The binder covered a mostly helical surface of its target, a MarR family protein from Paenibacillus. One part was a long helix mixing greasy and charged side chains, and the other was a neighboring patch built around a proline and a phenylalanine. The starting minibinder, 63 residues long, laid its first helix against the patch and its second along the long helix.

Target sequence: MTSSDSSSGYGELSGQDLLHQLFKINHLLQRQFEMGLVSYGLPEQLTGPRLRVLLEISAAGKIRMNELAKNLGIKARTVTQFVDALEKDHFIVRTPDASDRRATILQLTDTAKSLMERAEEVMGEISDKLLERLTLEQRNQLLDILWQLDSNRTEFSTNDE

Starting binder: SSEEERRRERKRELLESYFAKQEQINQLFLRISGASPEERARLYRQIFEIWDEQLEILDALFQ

In silico complex, binder last:
């Protein structure tokens, strides 16, 4: 079918091609960001998924384990492993949720909060390097585009139709 | 058609592989803490190799 021939898109990106590039760029940026964290010499506990856990707890102040897993898009069992490791290192305090005996409330320790200040400085430096080819106007345009994508609630029919 | 069915099965397999590799990466990160500098370097090399494999899977998914 001639309309499905990718060559007919002469220099033009289809919606599928655009999403492909977006997913690839996102994957590559995450890889480069992690390499930056390693090269800046942060404590090894403050890299990779552990850092993402700490950032999410920091932003929330207090957060339930299942909500943390949902926000990170990581399996609950795997998030628990990272939380256990961080608790062992004294970065996280875990307390039971009084309203739900199966739920756990997570908070950062003061030690973790202090270390996170340095981590955030390093993240800022890495982010500046990764985005240095973009002008401020281009960054604002990108942010607006991302907000439009985030606010689009197109749901594909599965069980309700 | 059986060709469409094979394509859907291949894409499903690619997605399963992608997420299995993501879990492998997570498990390697769990080992970083407490590892020697030489062990950490090896673990990061493994992580980045798997990330490169995931990038190839992304390319295949859009074909």
């Amino acid at each position: 079918m001639t309309s499905s021939d990718s060559s007919s898109g002469y220099g033009e990106l289809s919606g599928q091609d655009l999403l492909h590039q977006l997913f690839k760029i996102n994957h590559l940026l995450q890889r480069q960001f992690e390499m930056g964290l390693v090269s800046y010499g942060l404590p090894e506990q403050l890299t990779g998924p552990r850092l993402r856990v700490l950032l999410e707890i920091s932003a929330a102040g207090k957060i339930r384990m299942n909500e943390l897993a949902k926000n990170l898009g990581i399996k609950a069992r795997t998030v628990t492993q990272f939380v256990d490791a961080l608790e062992k290192d004294h970065f996280i305090v875990r307390t039971p949720d009084a309203s739900d005996r199966r739920a756990t409330i997570l908070q950062l320790t003061d030690t973790a909060k202090s270390l996170m200040e340095r981590a955030e400085e390093v993240m800022g430096e890495i982010s500046d390097k990764l985005l240095e080819r973009l002008t401020l106007e281009q960054r604002n345009q990108l942010l607006d585009i991302l907000w439009q994508l985030d606010s689009n609630r197109t749901e594909f029919s599965t069980n309700d139709e | 058609s059986s060709e469409e069915e094979r394509r859907r099965e291949r894409k499903r397999e690619l997605l399963e592989s992608y997420f299995a590799k993501q879990e492998q990466i997570n498990q390697l990160f769990l080992r970083i803490s407490g590892a020697s500098p030489e062990e950490r370097a090896r673990l990061y090399r493994q992580i980045f190799e798997i990330w490169d494999e995931q990038l190839e899977i992304l390319d295949a998914l859009f074909q």

All structures and outcomes here were computed, so experiments might show something different. Each variant was compared with the parent sequence, meaning the best design up to that point, and all replacements were in the binder.

## Variant 1: N26G+I32P

N26 rested against target T78 and F82, and I32 against target E44. When N26G+I32P entered the parent sequence, predicted binding declined sharply. No reliable pose emerged, perhaps because glycine and proline both tend to destabilize helices.

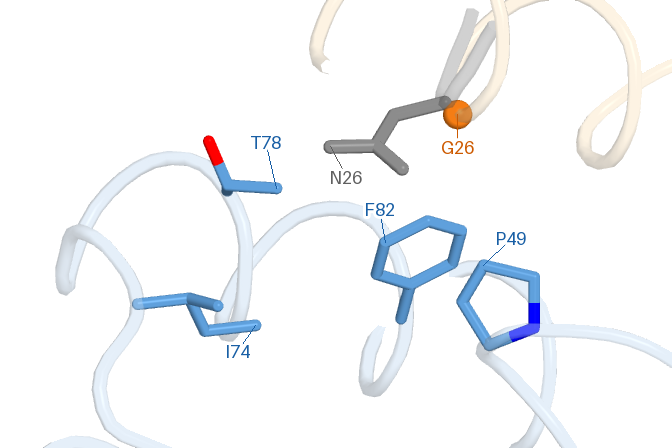
N26G beside target P49, I74, T78 and F82, with the old side chain gray, the new residue orange and the target blue. The close-ups each come from a single predicted structure, whose polar contacts are dashed; the text follows the consensus of the predictions, so the two can differ.

## Variant 2: Y18S

Y18 hydrogen-bonded to target H27. The binder bearing Y18S was predicted to stick about as well as the parent sequence, which was retained. Serine made no lasting contact, suggesting that the bond was dispensable.

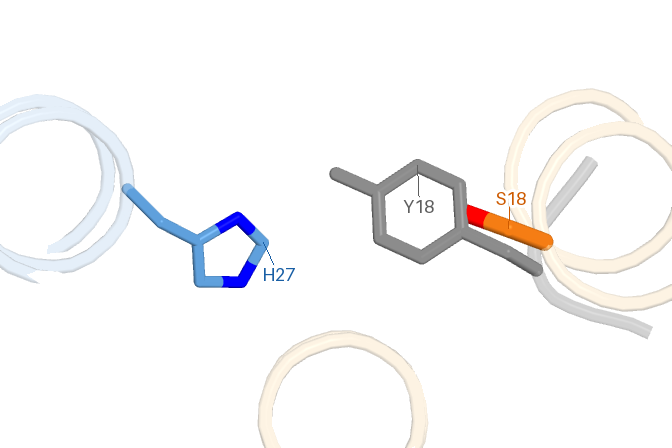
Y18S beside target H27.

## Variant 3: N26D+R31E+S33E

N26 touched target T78 and F82, binder R31 had no steady partner, and S33 grazed target E44, R50 and D89. Together, the replacements appeared highly detrimental to modelled binding. The complex could not be placed confidently; a charge beside the nonpolar ring of target F82 may have contributed.

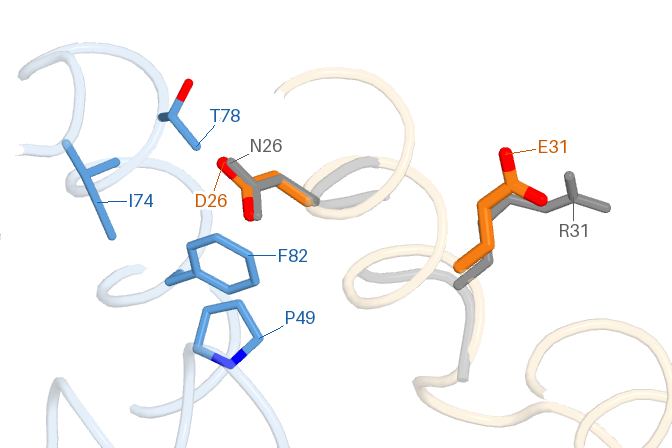
N26D+R31E with target P49, I74, T78 and F82.

## Variant 4: F29S+Y44F+D59E

F29 contacted target E34, G48, P49, R50 and F82; Y44 met target V38 and T47; D59 engaged target H20 and K24. Predicted affinity went down. S29 kept only P49 and F82, F44 lost the hydrogen bond to T47, and E59 retained just the K24 salt bridge. Any of these losses could have mattered.

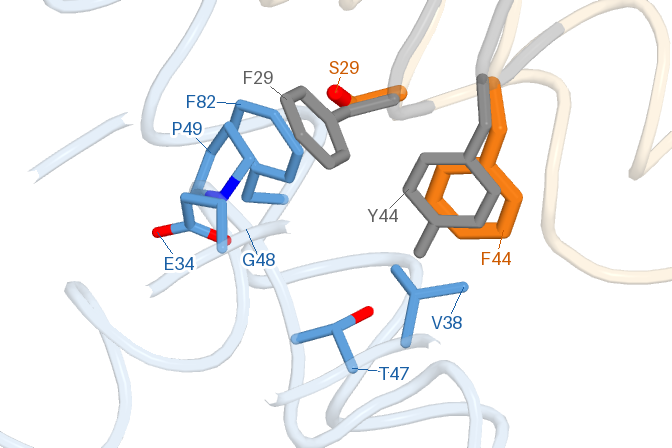
F29S+Y44F with target V38, T47, P49 and F82.

## Variant 5: L30F+F62N

L30 leaned on target Q81 and F82, with a backbone hydrogen bond to R50, while F62 covered target Q16, L19, H20 and F23. The upshot was far weaker predicted binding. No dependable pose remained, possibly reflecting crowding at position 30 or lost nonpolar packing at 62.

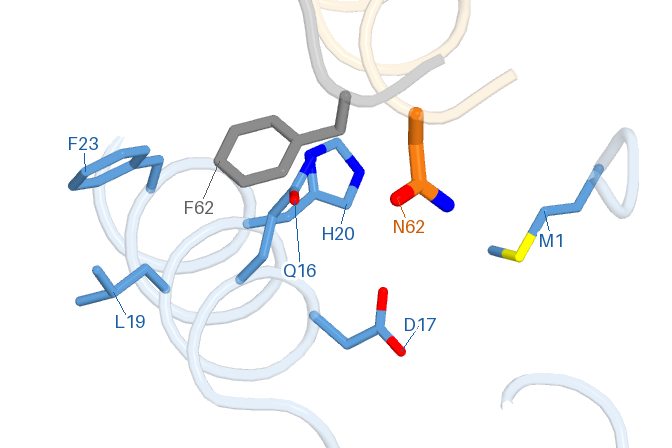
F62N with target Q16, L19, H20 and F23.

## Variant 6: E23T

E23 lay against target T78 and hydrogen-bonded to it. The computed verdict on E23T was a large loss, without a trustworthy pose. Threonine, shorter and less suited to helices, may have been unable to reach T78.

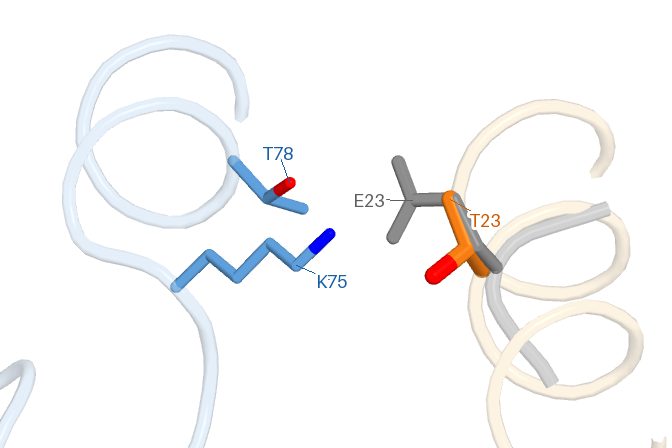
E23T beside target K75 and T78.

## Variant 7: Q27H+D52Q+F62L

Q27 hydrogen-bonded to target Q81, D52 formed a salt bridge with target R31, and F62 covered target Q16, L19, H20 and F23. With these replacements introduced, predicted binding fell steeply. The pose was uncertain, and the cost could not be assigned to any one site.

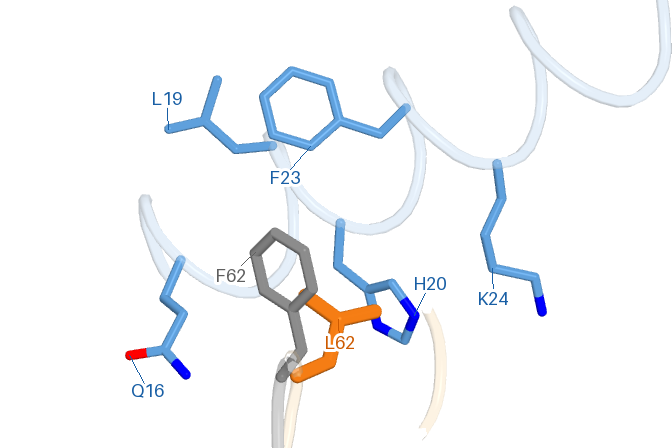
F62L, laid onto the parent sequence's pose, near target Q16, L19, H20 and F23.

## Variant 8: L58I

L58, in the second helix, touched target H27. The binder carrying L58I was expected to hold on better, and it became the parent sequence. Isoleucine reached both F23 and H27 on the target, so its branching probably fitted those rings more closely.

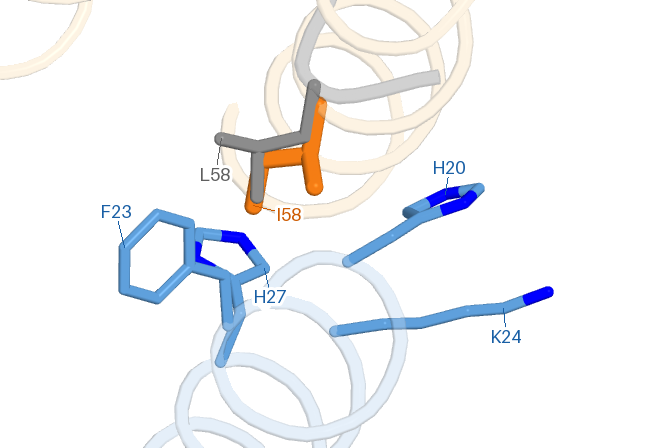
L58I with target H20, F23, K24 and H27.

## Variant 9: L30M+D59T

L30 sat against target Q81 and F82, while D59 hydrogen-bonded to target H20 and paired with the charge of K24. The combination looked very damaging to predicted binding. Methionine kept both neighbors, but threonine merely brushed H20. Losing the salt bridge was a plausible cause, though methionine's flexibility could also have hurt.

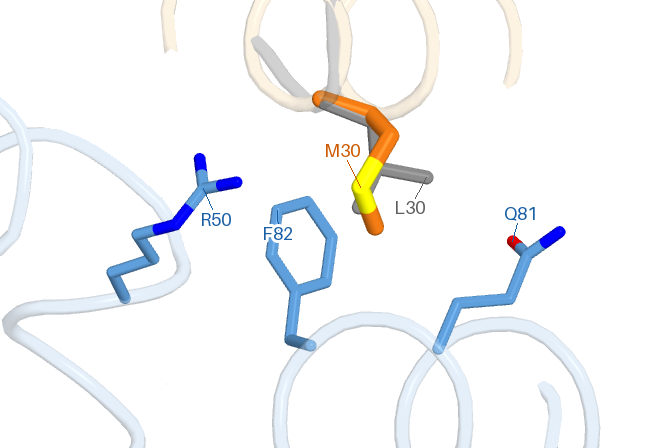
L30M with target R50, Q81 and F82.

## Variant 10: S33D

S33, in the loop between the helices, skimmed target E44, R50 and D89. Predicted affinity stayed about level, and the parent sequence stood. Aspartate lay near the like charges of E44 and D89, a repulsion that this loosely engaged position apparently tolerated.

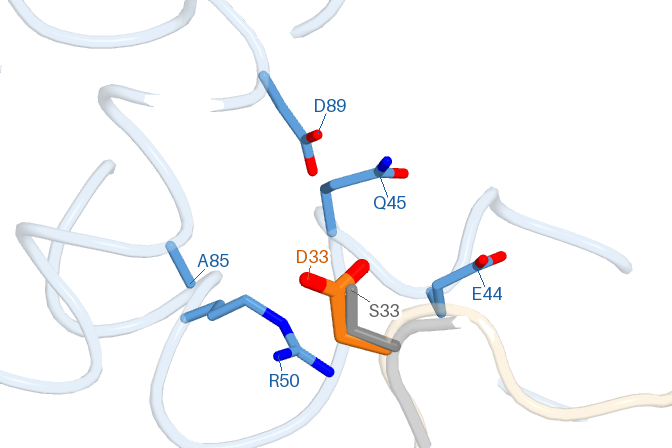
S33D near target E44, R50 and D89.

## Variant 11: Y18S+E23Q+I58R

Y18 touched target H27, E23 bonded to target T78, and I58 met target F23 and H27. This variant came out far worse in predicted binding and lacked a convincing pose. Since Y18S alone had been neutral, suspicion fell on removing the charge at 23 or putting a long, charged side chain at 58.

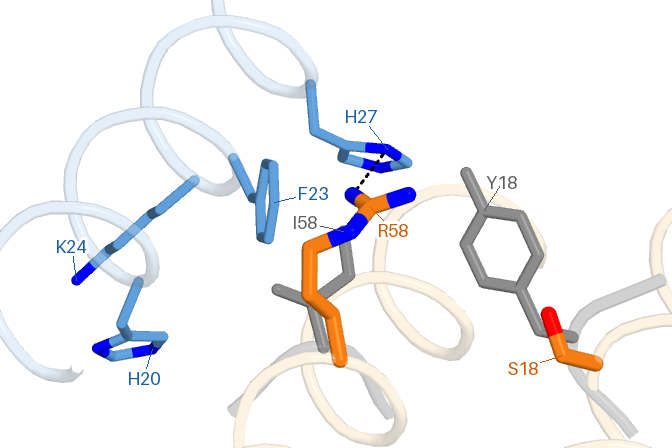
I58R+Y18S with target H20, F23, K24 and H27.

## Variant 12: R40K+W51H

R40 had no stable contact in this parent sequence, while W51 lay across target H27, R31 and E34. The modelled call was essentially no change, and neither replacement was kept. K40 formed a salt bridge with target E44, and H51 hydrogen-bonded to H27 and touched R31. These polar contacts may have offset the smaller ring.

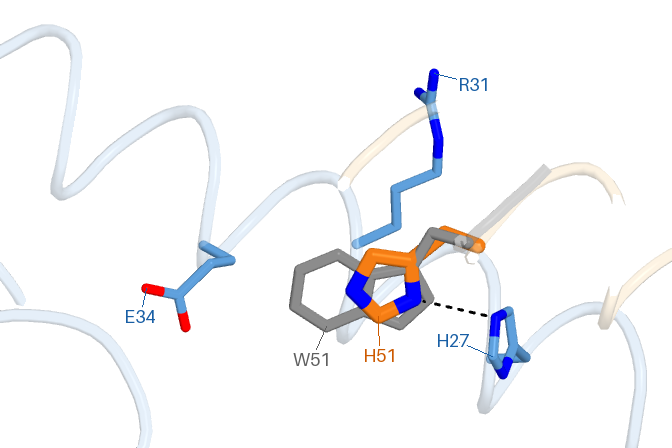
W51H with target H27, R31 and E34.

## Variant 13: R40K

Here only the unpartnered R40 was replaced. When R40K was introduced, predicted binding held steady, leaving the parent sequence in place. Lysine paired with target E44, as did binder S33 and G34 through hydrogen bonds. Competition from water might explain why these contacts added so little.

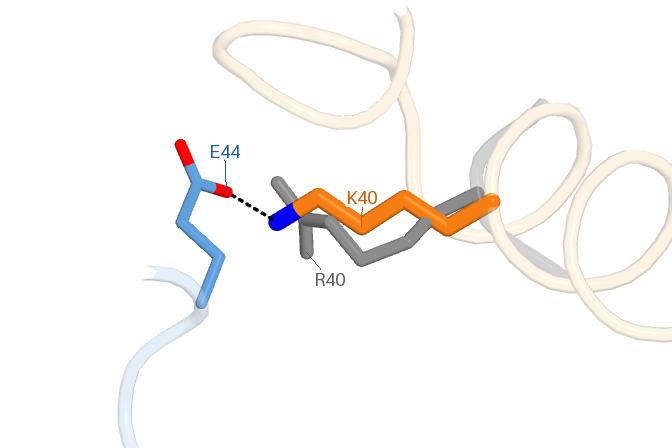
R40K beside target E44.

## Variant 14: F29W+L55G

F29 nestled against target E34, G48, P49 and F82, and L55 against target K24, H27 and L28. The binder with both replacements was predicted to stick better and became the parent sequence. Tryptophan exchanged E34 for target V38 and T47 and kept a backbone bond to R50, while glycine hardly reached K24 and H27. Binder W51 also gained a hydrogen bond to the H27 backbone. Either the broader ring or the room left by glycine could have helped.

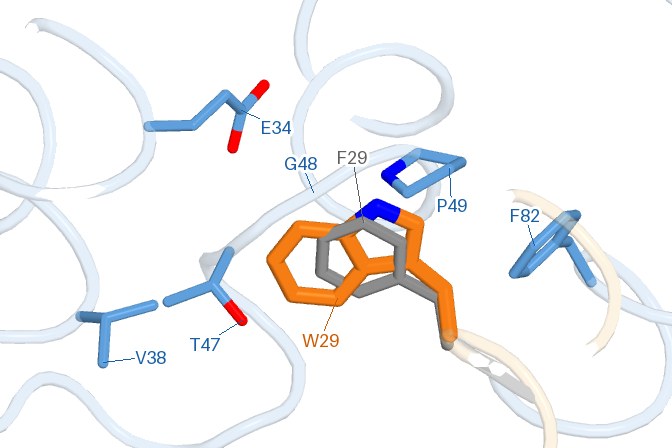
F29W with target E34, V38, T47, P49 and F82.

## Variant 15: N26T+L30A+F48R

N26 contacted target T78 and F82; L30 met target R50, Q81 and F82; F48 covered target R31, E34 and M35. The set appeared severely harmful to computed binding. T26 and A30 kept only F82, R48 kept only M35, and binder E23 and Q27 lost their original hydrogen bonds. Thinner packing and a positive charge near target R31 probably outweighed the contacts gained elsewhere.

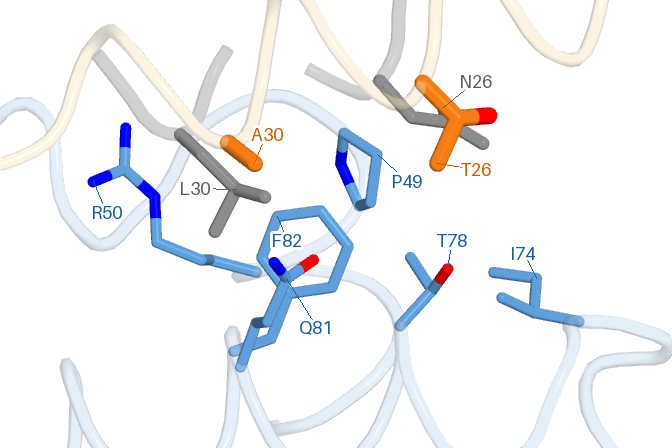
N26T+L30A with target R50, T78, Q81 and F82.

## Variant 16: L30Q

L30 pressed against target Q81 and F82 and made a backbone bond to R50. Predicted affinity for L30Q dropped greatly. Glutamine still touched Q81 and F82, but the R50 bond disappeared, as did the bond from binder Q27 to Q81. A polar amide likely suited this greasy spot poorly.

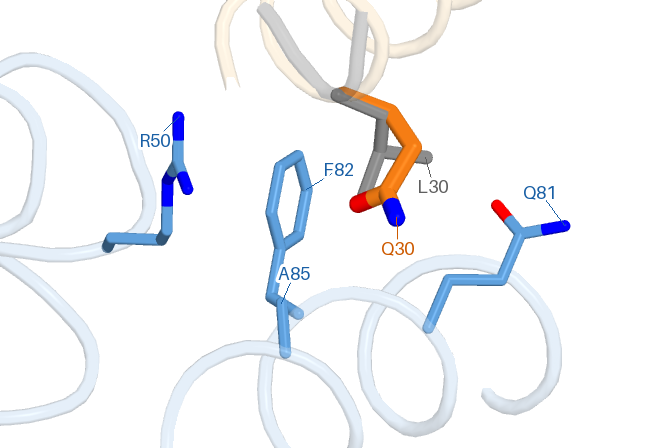
L30Q with target R50, Q81, F82 and A85.

## Variant 17: N26L+W29D+R40K

N26 touched target T78 and F82, W29 spanned target V38, T47 through R50 and F82, and R40 now paired with target E44. The result was stronger predicted binding, and all three replacements were kept. Leucine added target P49 and I74, aspartate hydrogen-bonded to T47 while still touching P49 and F82, and lysine had no steady partner. Since R40K alone had been neutral, nonpolar packing at 26 or the new bond at 29 seemed the likelier source, though neither was isolated.

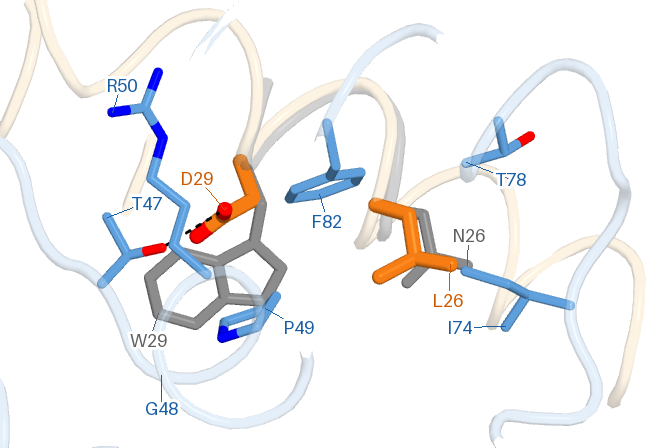
W29D+N26L with target T47, P49, I74, T78 and F82.

## What the target wanted

The best design carried N26L+F29D+R40K+L55G+L58I relative to the start and was predicted to bind far better, with a confidently modelled interface.

Final binder: SSEEERRRERKRELLESYFAKQEQILQLDLRISGASPEEKARLYRQIFEIWDEQGEIIDALFQ

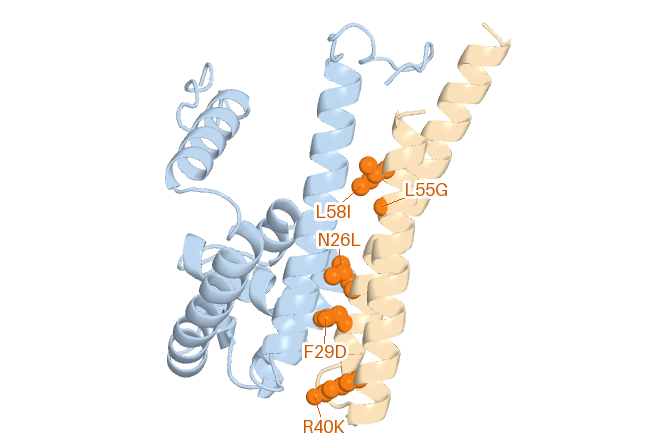
The final complex, with the target pale blue, the binder pale orange and side chains that differ from the start as orange spheres.

On the binder's first helix, the predictions favored leucines at 26 and 30 over the patch around target F82, flanked by hydrogen bonds from E23, Q27 and D29 to target T78, Q81 and T47, respectively. Single replacements gave the clearest support for keeping E23 and L30. Position 29 accepted either tryptophan or aspartate in improved combinations.

On the second helix, they favored isoleucine at 58 against target F23 and H27, and accommodated glycine at 55. The best design retained aromatic F48, W51 and F62, plus acidic D52 and D59 opposite target R31 and K24, although these were only changed in combinations, one of which tolerated histidine at 51.

The replacements tried alone at 18, 33 and 40 made little difference. The predictions argued against shortening E23 or making position 30 polar and, less directly, against helix breakers in the first helix, arginine at 48 or 58, and smaller side chains at 62.